# Side-chain replacements in a minibinder against a MotY domain protein

The target was a MotY N-terminal domain-containing protein from a Gammaproteobacteria bacterium, and the starting design was a helical minibinder of 67 residues.

Target sequence: MLTKNNTDTLRLRSLLFSMLVIASSSSAAEFEVGEPWKTIEGWQIRVDRSLDNSCFLIRRYPDNSLLQLGYNKPSQSMYIMVGSPSWQSLEAGEKQPITLRFGHAEPRVIQANRVEQYGVPVLVAGLGPYEKLGDFMNEFMLKHSLRVEYPNAAALRLSLKSSFKGVAVLKDCQKRFDKMEPEKD

Starting design: MTREEVLYDFLDFLLDIYLFMKYNPKSARRKYRREFRRQFRRKLRRYSRFLSRDELRRLRELFREAV

The predicted pose of the binder on its target:
């Protein structure tokens, strides 16, 4: 069931804070963003405390590409990040259209910004308000692959194996951390 | 109801089952598995006309993984 967190009075800076640097020297945590929550079949679920305890899922692939899907609680929306070391020709800060294709479904075009995160070029795109994401989430959970394309660059093909379980644990994470906020129910 | 709304309802139902099975003891999981199967079959009968063959196969697969 959905939890409500809109009764608080907030001073909000609803910007993408992907520049939060967490310096870590442990073996596999060099690129760690957020706090770990759980891992399920290759999907890491973590909590971004800088976004009002917004949970996200992330998967890193053998070729060092990555896929991240997360809540943006301050804006009541979700976002997607995709990154690849092969995208070095992207200009920083330039917004550009990218195409997402789940399996063989009709492609979707969304607007993305280039940022530098996780040691590779990353494209970040807002997915819109939480209540309007049903179709995107259906495809993410049902399909086995996501193809990401943009003009003049190599396409990424990312496995969505076990994404249903990843989303389940992501939903559980957000429910848990929503309980940690003071609210009147 | 649209196809997208039917899929969303099905997937939300399956997410709840998955979390129930993941976080409850074996005796509760065994006790409720039959009920969940009955509810799933009822949803299939009611809504399958809105869904493709591939979508139905995928939903059955996800249900099998959840229980």
């Amino acid at each position: 069931m959905l939890t409500k967190n809109n009764t608080d009075t907030l001073r909000l800076r609803s910007l993408l804070f992907s520049m939060l640097v967490i310096a870590s020297s442990s073996s596999a945590a060099e690129f760690e963003v957020g706090e770990p929550w759980k891992t399920i079949e290759g999907w890491q679920i973590r909590v971004d405390r800088s976004l009002d305890n917004s949970c996200f899922l992330i998967r890193r692939y053998p070729d060092n590409s990555l896929l991240q899907l997360g809540y943006n609680k301050p804006s009541q929306s979700m976002y997607i990040m995709v990154g690849s070391p092969s995208w070095q020709s992207l200009e920083a800060g330039e917004k550009q259209p990218i195409t997402l294709r789940f399996g063989h479904a009709e492609p979707r075009v969304i607007q993305a910004n280039r940022v530098e995160q996780y040691g590779v070029p990353v494209l970040v795109a807002g997915l819109g308000p939480y209540e309007k994401l049903g179709d995107f989430m259906n495809e993410f959970m049902l399909k086995h692959s996501l193809r990401v394309e943009y003009p003049n660059a190599a396409a990424l093909r990312l496995s969505l194996k076990s994404s249903f379980k990843g989303v389940a644990v992501l939903k559980d994470c957000q429910k848990r951390f929503d309980k940690m906020e003071p609210e009147k129910d | 109801m649209t196809r997208e709304e039917v899929l969303y309802d099905f997937l939300d139902f399956l997410l709840d089952i998955y979390l129930f099975m993941k976080y409850n003891p074996k005796s509760a999981r065994r006790k409720y598995r039959r009920e969940f199967r009955r509810q799933f079959r009822r949803k299939l009968r009611r809504y399958s006309r809105f869904l493709s063959r591939d979508e139905l196969r995928r939903l059955r697969e996800l249900f099998r993984e959840a229980v």

All structures and outcomes described here were computed, and none was measured in an experiment.

The binder laid its first helix across a largely helical face of the target. Binder residues L7, L11, L14, L15 and Y18 covered a greasy patch formed by the target's M141, L142, F164, V167 and A168. At one end, the binder's E4 and Y8 met the target's D135 and G134, respectively. Toward the other, binder D12 formed a salt bridge with target K171, while L19 and Y23 reached target D172. The binder's third helix added R58, against target L142 and H144, and L62, against target F164. This design was the first to serve as the current lead.

Trial 1. L7F/Y18K made the design far less likely to bind, by the model. Binder L7 had rested on the target's N138 and L142, and Y18 had covered its F164, K165 and A168. The variant had no reliable placement, so its contacts are unknown. Phenylalanine may have crowded the first site, or lysine may have been a poor substitute for a ring beside the target's positive K165.

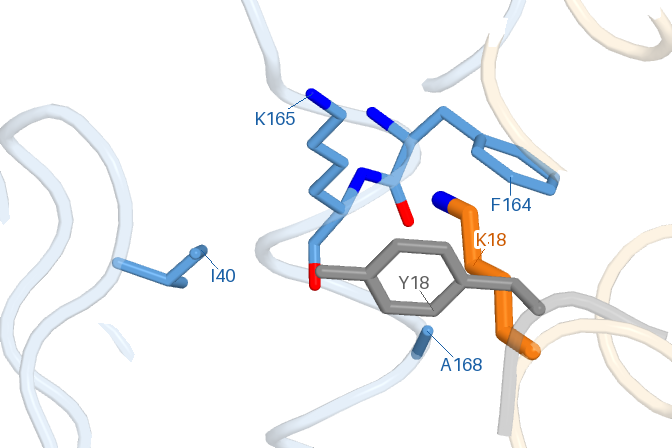
Y18K laid onto the earlier design's pose near target I40, F164, K165 and A168, with the old side chain gray, the new one orange and target residues blue. The close-ups each come from a single predicted structure, whose polar contacts are dashed; only those that persist from model to model count as bonds in the text.

Trial 2. With L11I/L15Y, computed binding fell sharply. Both leucines had sat in the middle of the patch, sharing target M141 and F164, with L11 also reaching N138 and L142, and L15 reaching V167 and A168. The model could not settle on a pose. Changing the branching of one central side chain while enlarging its neighbor may have spoiled the fit.

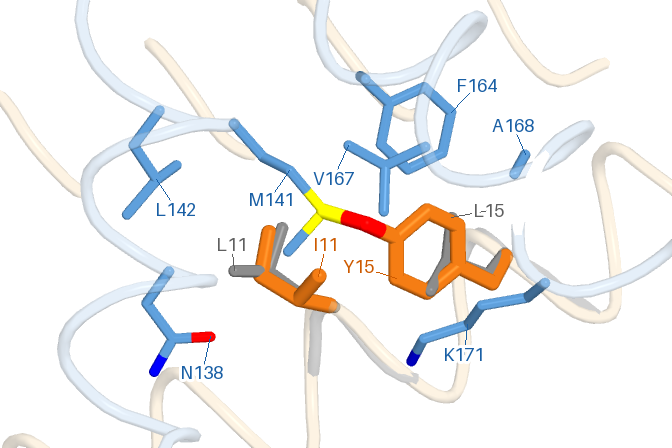
L11I and L15Y with target N138, M141, L142, F164, V167, A168 and K171.

Trial 3. L15I scored far above the starting design. Isoleucine kept the target's F164 and A168, gave up M141 and V167, and picked up K171. Elsewhere, binder E4 and R58 gained hydrogen bonds to the backbone of target D135 and M141, respectively. The two side chains are equally large and similarly greasy, so shape was the likely cause: branching nearer the backbone may have let the binder seat better. L15I became the current lead.

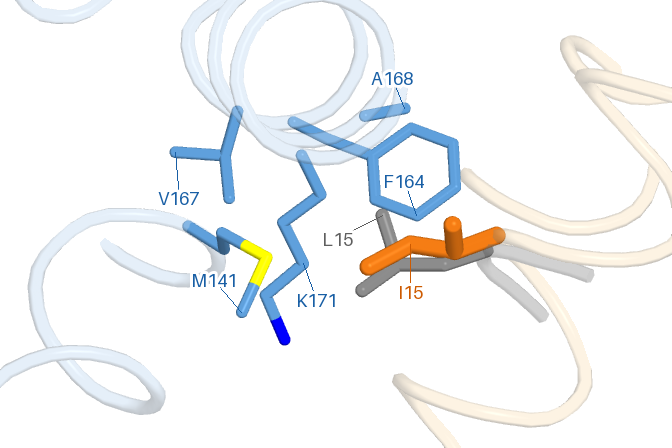
L15I with target M141, F164, V167, A168 and K171.

Trial 4. L11I was predicted to be damaging. Isoleucine still met the target's N138, M141 and L142 but lost F164. The swap that had helped one helical turn away thus hurt here, perhaps because this site suited leucine's branching farther from the backbone. The current lead kept L11.

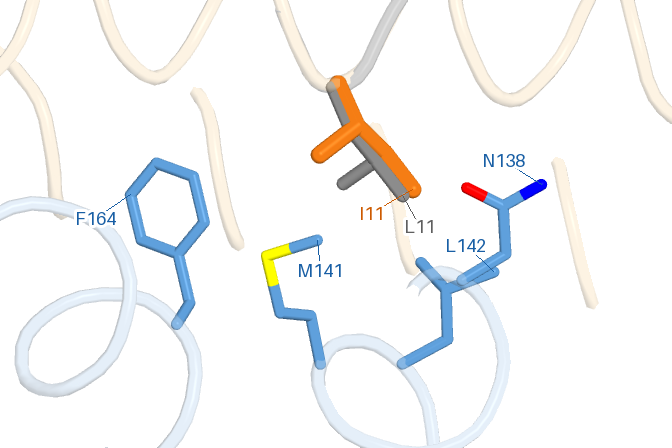
L11I with target N138, M141, L142 and F164.

Trial 5. Predicted binding was much weaker for L11V/L62Y, and no trustworthy pose emerged. Both leucines had touched the target's F164, from different binder helices. Valine is shorter than leucine and tyrosine is bulkier, so the pair may have left a gap at one site and crowded the other. Their separate effects could not be read.

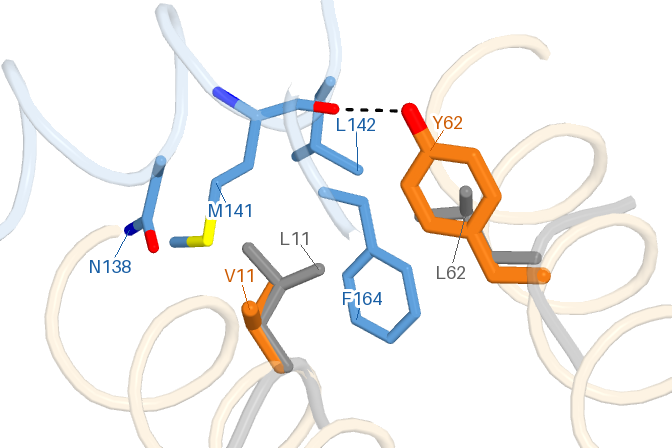
L11V and L62Y with target N138, M141, L142 and F164.

Trial 6. L19R scored far below the current lead. Leucine had lain against the target's A168 and D172. Arginine formed a salt bridge with D172, but it lost A168 and came close to the target's positive K175, while binder K22 now approached target K38. The new ion pair apparently could not pay for lost nonpolar contact and two encounters between like charges.

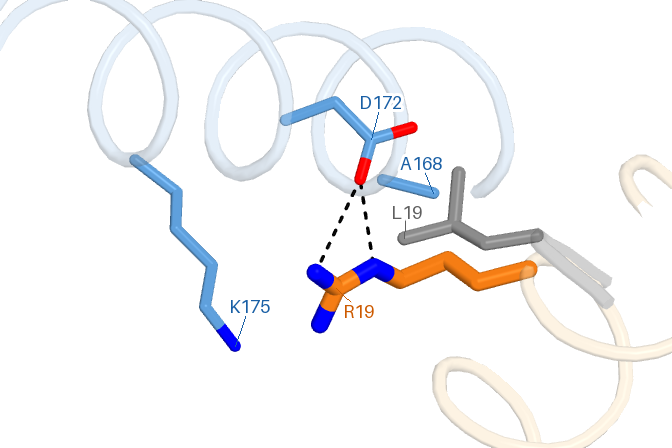
L19R with target A168, D172 and K175.

Trial 7. Computed binding went down with L11I/R58G. I11 again missed the target's F164. Binder R58 had hydrogen-bonded to the backbone of target M141 and L142 and leaned on L142 and H144, whereas glycine only grazed L142. Binder L7, I15 and L62 each gained some contact. Since L11I alone had caused a broadly similar decline, this trial did not establish how much the arginine mattered.

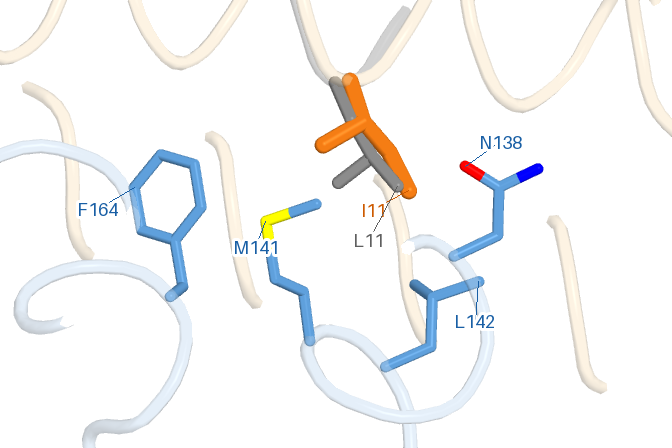
L11I with target N138, M141, L142 and F164.

Trial 8. R3M/L59E was predicted to be severely damaging, leaving the binder without a dependable position on the target. Binder R3 had made no stable contact, and L59 had only brushed target L142, so the old contacts do not explain the size of the loss. A charge beside that leucine, or a disturbance within the binder, is possible.

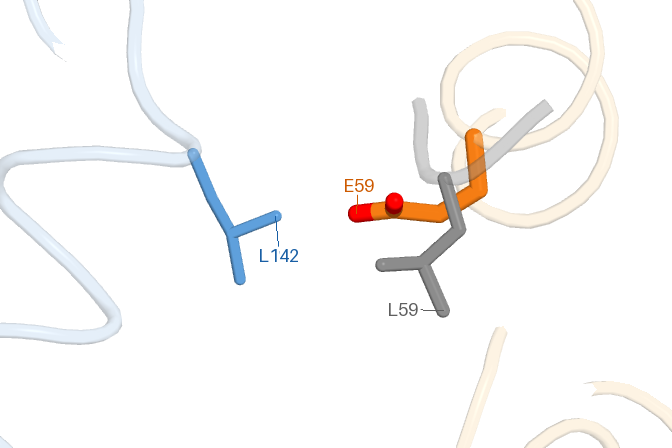
L59E laid onto the earlier design's pose, beside target L142.

Trial 9. K22S/E55D made the design more likely to bind, by the model. Binder K22 had just skimmed the target's I40, while S22 had no lasting contact, and neither did either acid at position 55. The visible gain was that binder I15 now reached target M141. The contacts offer little explanation, and the effect may have been indirect. Both replacements joined L15I in the current lead.

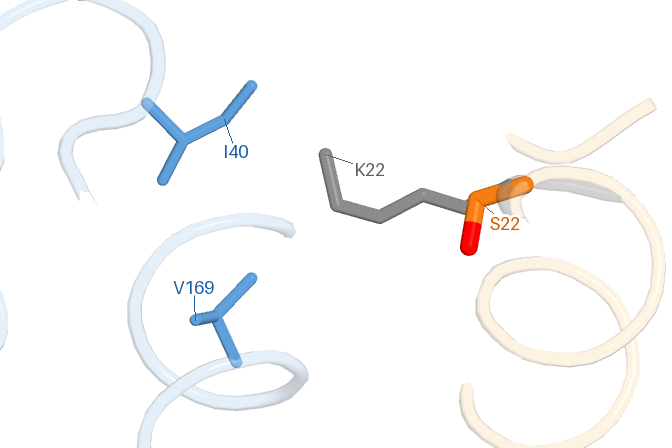
K22S with target I40 and V169.

Trial 10. Predicted binding weakened with R3S/L59R. Binder position 3 stayed clear of the target, while R59 lay against target L142 and hydrogen-bonded to N138. The start of the first helix rearranged its contacts, however. Binder E4 lost its packing against target D135 and its backbone hydrogen bond to N138, and L7 traded L142 for G134 and D135. Those losses may have outweighed the new bond.

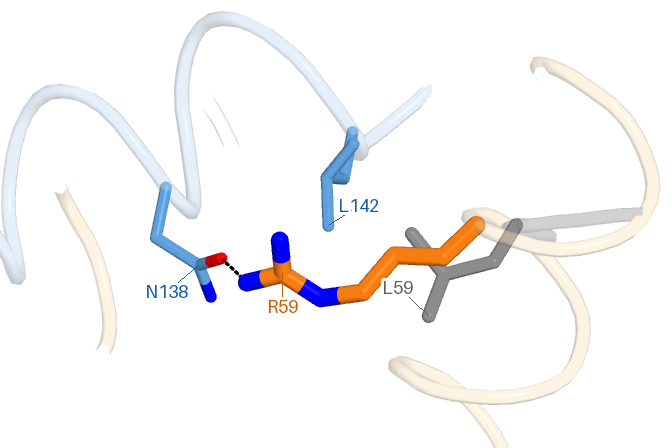
L59R with target N138 and L142.

Trial 11. L11F/L14D sent computed binding steeply down. In the current lead, L11 touched the target's N138, M141 and L142. Phenylalanine kept only M141, meeting M137, V167 and K171 instead, and D14 hardly reached the F164 ring that L14 had covered. The whole binder shifted, and its E4 moved from target D135 toward K132. Extra bulk at the center and a charge beside an aromatic ring were both plausible causes.

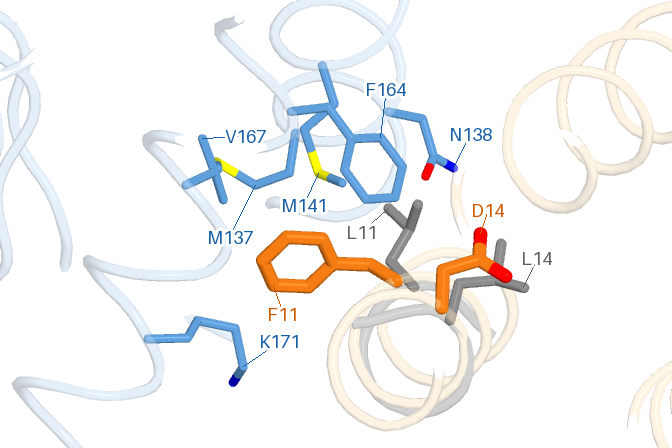
L11F and L14D, with the old binder laid onto the new pose, among target M137, N138, M141, F164, V167 and K171.

Trial 12. For L11H/E61M, the model made binding far less likely. Histidine retained leucine's three target partners and added a hydrogen bond to N138, while binder position 61 remained at the fringe of target H144. But binder Y8 lost target G134, I15 lost M141, and R58 lost its bond to the M141 backbone. A flat, polar ring may have seated poorly here, though E61M was not tested separately.

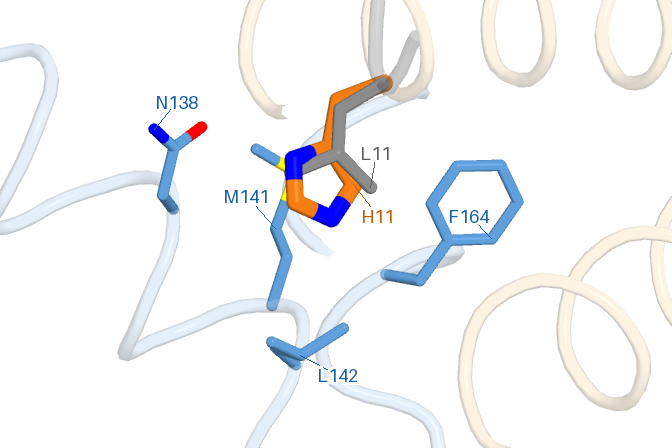
L11H with target N138, M141, L142 and F164.

Trial 13. L62E scored below the current lead. Glutamate still lay against the target's F164. Binder I15 lost target M141, while R3 gained a salt bridge with E139, L7 regained N138 and L11 regained F164. The likely cost was holding a carboxylate, which prefers water, against a nonpolar ring. Keeping a contact did not mean keeping its value.

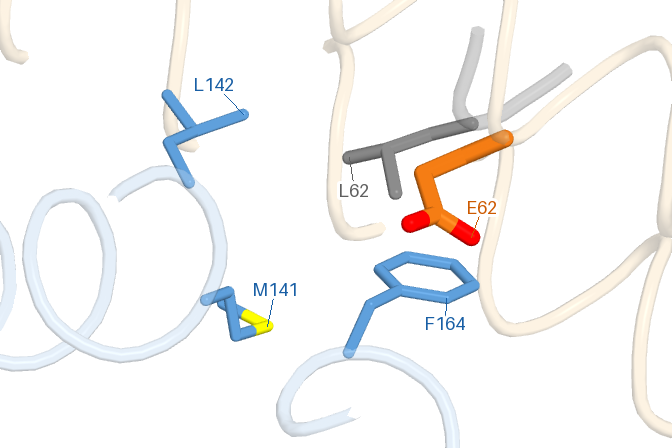
L62E with target M141, L142 and F164.

Trial 14. Y8V/Y23E was predicted to be advantageous. Valine touched the target's G134 as tyrosine had. Binder Y23 had been hydrogen-bonding to target D172 and R176, and glutamate formed a salt bridge with R176, despite sitting near the negative D172. Binder L7 also recovered target N138, and D12 recovered its salt bridge with K171. Better charge pairing or reduced bulk could account for the gain, and both replacements were carried into the current lead.

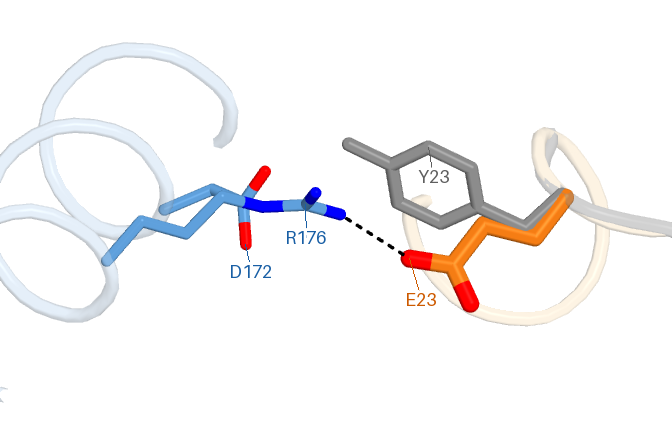
Y23E with target D172 and R176.

Trial 15. V8R/D12N was predicted to be tolerated, with essentially no change. Arginine made only glancing contact with the target's G134 and N138, and asparagine turned the salt bridge with target K171 into a hydrogen bond. These flanking positions seemed forgiving, although opposing effects could have cancelled. The current lead stayed as it was.

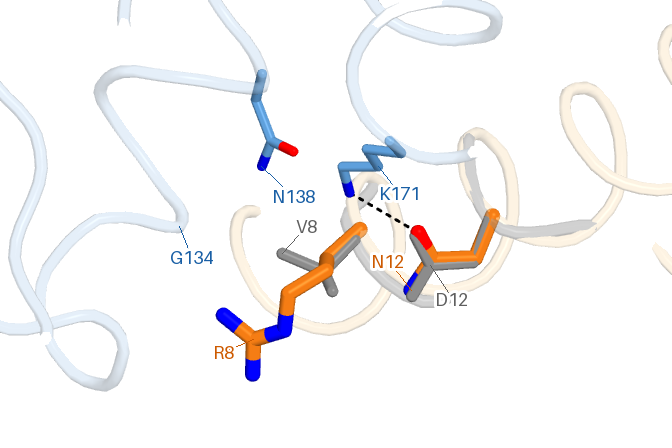
V8R and D12N with target G134, N138 and K171.

Trial 16. R3Y/E4R lowered computed binding. Binder position 3 lost its faint contact with target E139. R4 removed the like-charge pairing with target D135 and kept the contacts with G134, D135 and N138, but it lacked glutamate's hydrogen bond to the D135 backbone. Binder L7 also lost target N138. Local geometry may have mattered more than the apparent charge mismatch.

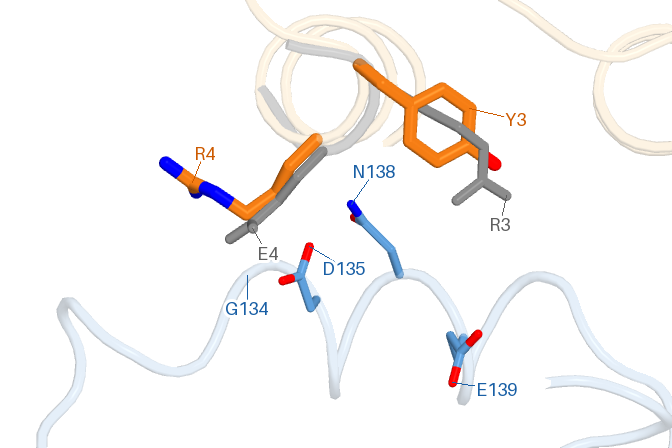
R3Y and E4R with target G134, D135, N138 and E139.

Trial 17. With E4D/L11R, predicted binding was weaker. The shorter D4 lost the target's G134 and the hydrogen bond to the D135 backbone. R11 kept M141 but left N138 and L142, bringing its charge near the target's K171. Binder A66 newly touched target F164. Either replacement could explain the decline, since each gave up established contacts.

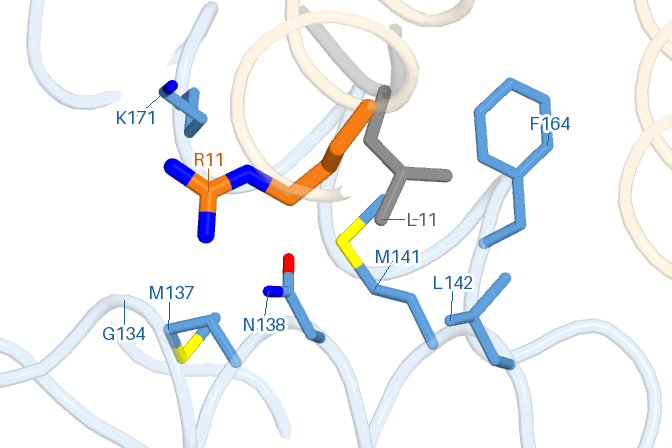
L11R with target G134, M137, N138, M141, L142, F164 and K171.

Trial 18. L19Y/L59N left the design less likely to bind, by the model. Tyrosine kept leucine's contacts with target A168 and D172 and added hydrogen bonds to the backbone of A168 and V169, while N59 bonded to target N138. Yet the binder shifted, pulling its E4 off target G134 and D135 and toward K132, as R3 paired with D135. The added bonds may have come at the expense of overall seating.

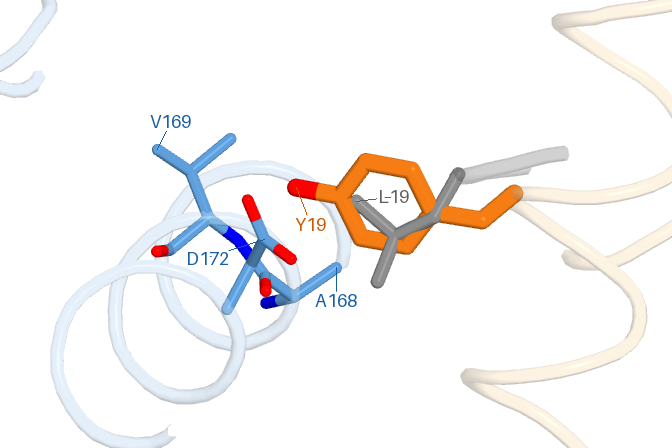
L19Y with target A168, V169 and D172.

The best design overall came from trial 14 and carried Y8V/L15I/K22S/Y23E/E55D. Its interface was modelled with confidence, and its predicted binding was far stronger than that of the starting design.

Final design: MTREEVLVDFLDFLIDIYLFMSENPKSARRKYRREFRRQFRRKLRRYSRFLSRDDLRRLRELFREAV

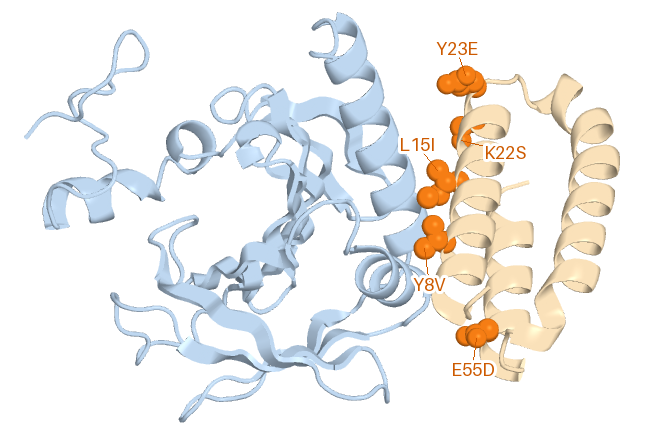
The whole final complex, with the target pale blue, the binder pale orange and side chains that differ from the start as orange spheres.

For this target, the predictions favor a closely fitted nonpolar stripe over its M141, L142, F164 and A168. On the binder, that means isoleucine at 15, the clearest single gain, and leucine at 11, where every variant with another residue fared worse. Leucine was also preferred to arginine at 19 and to glutamate at 62. L7, L14 and Y18 complete the stripe, though they were changed only in pairs.

Around the rim, the favored design places binder E4 by the target's D135 backbone, D12 or possibly a neutral hydrogen-bonding residue by K171, E23 by R176, and R58 by L142 and H144. It has small side chains at binder positions 8 and 22 and aspartate at 55, none shown to help on its own. The predictions argue against charges or extra bulk within the nonpolar stripe, and against adding a hydrogen bond or salt bridge at the cost of existing packing.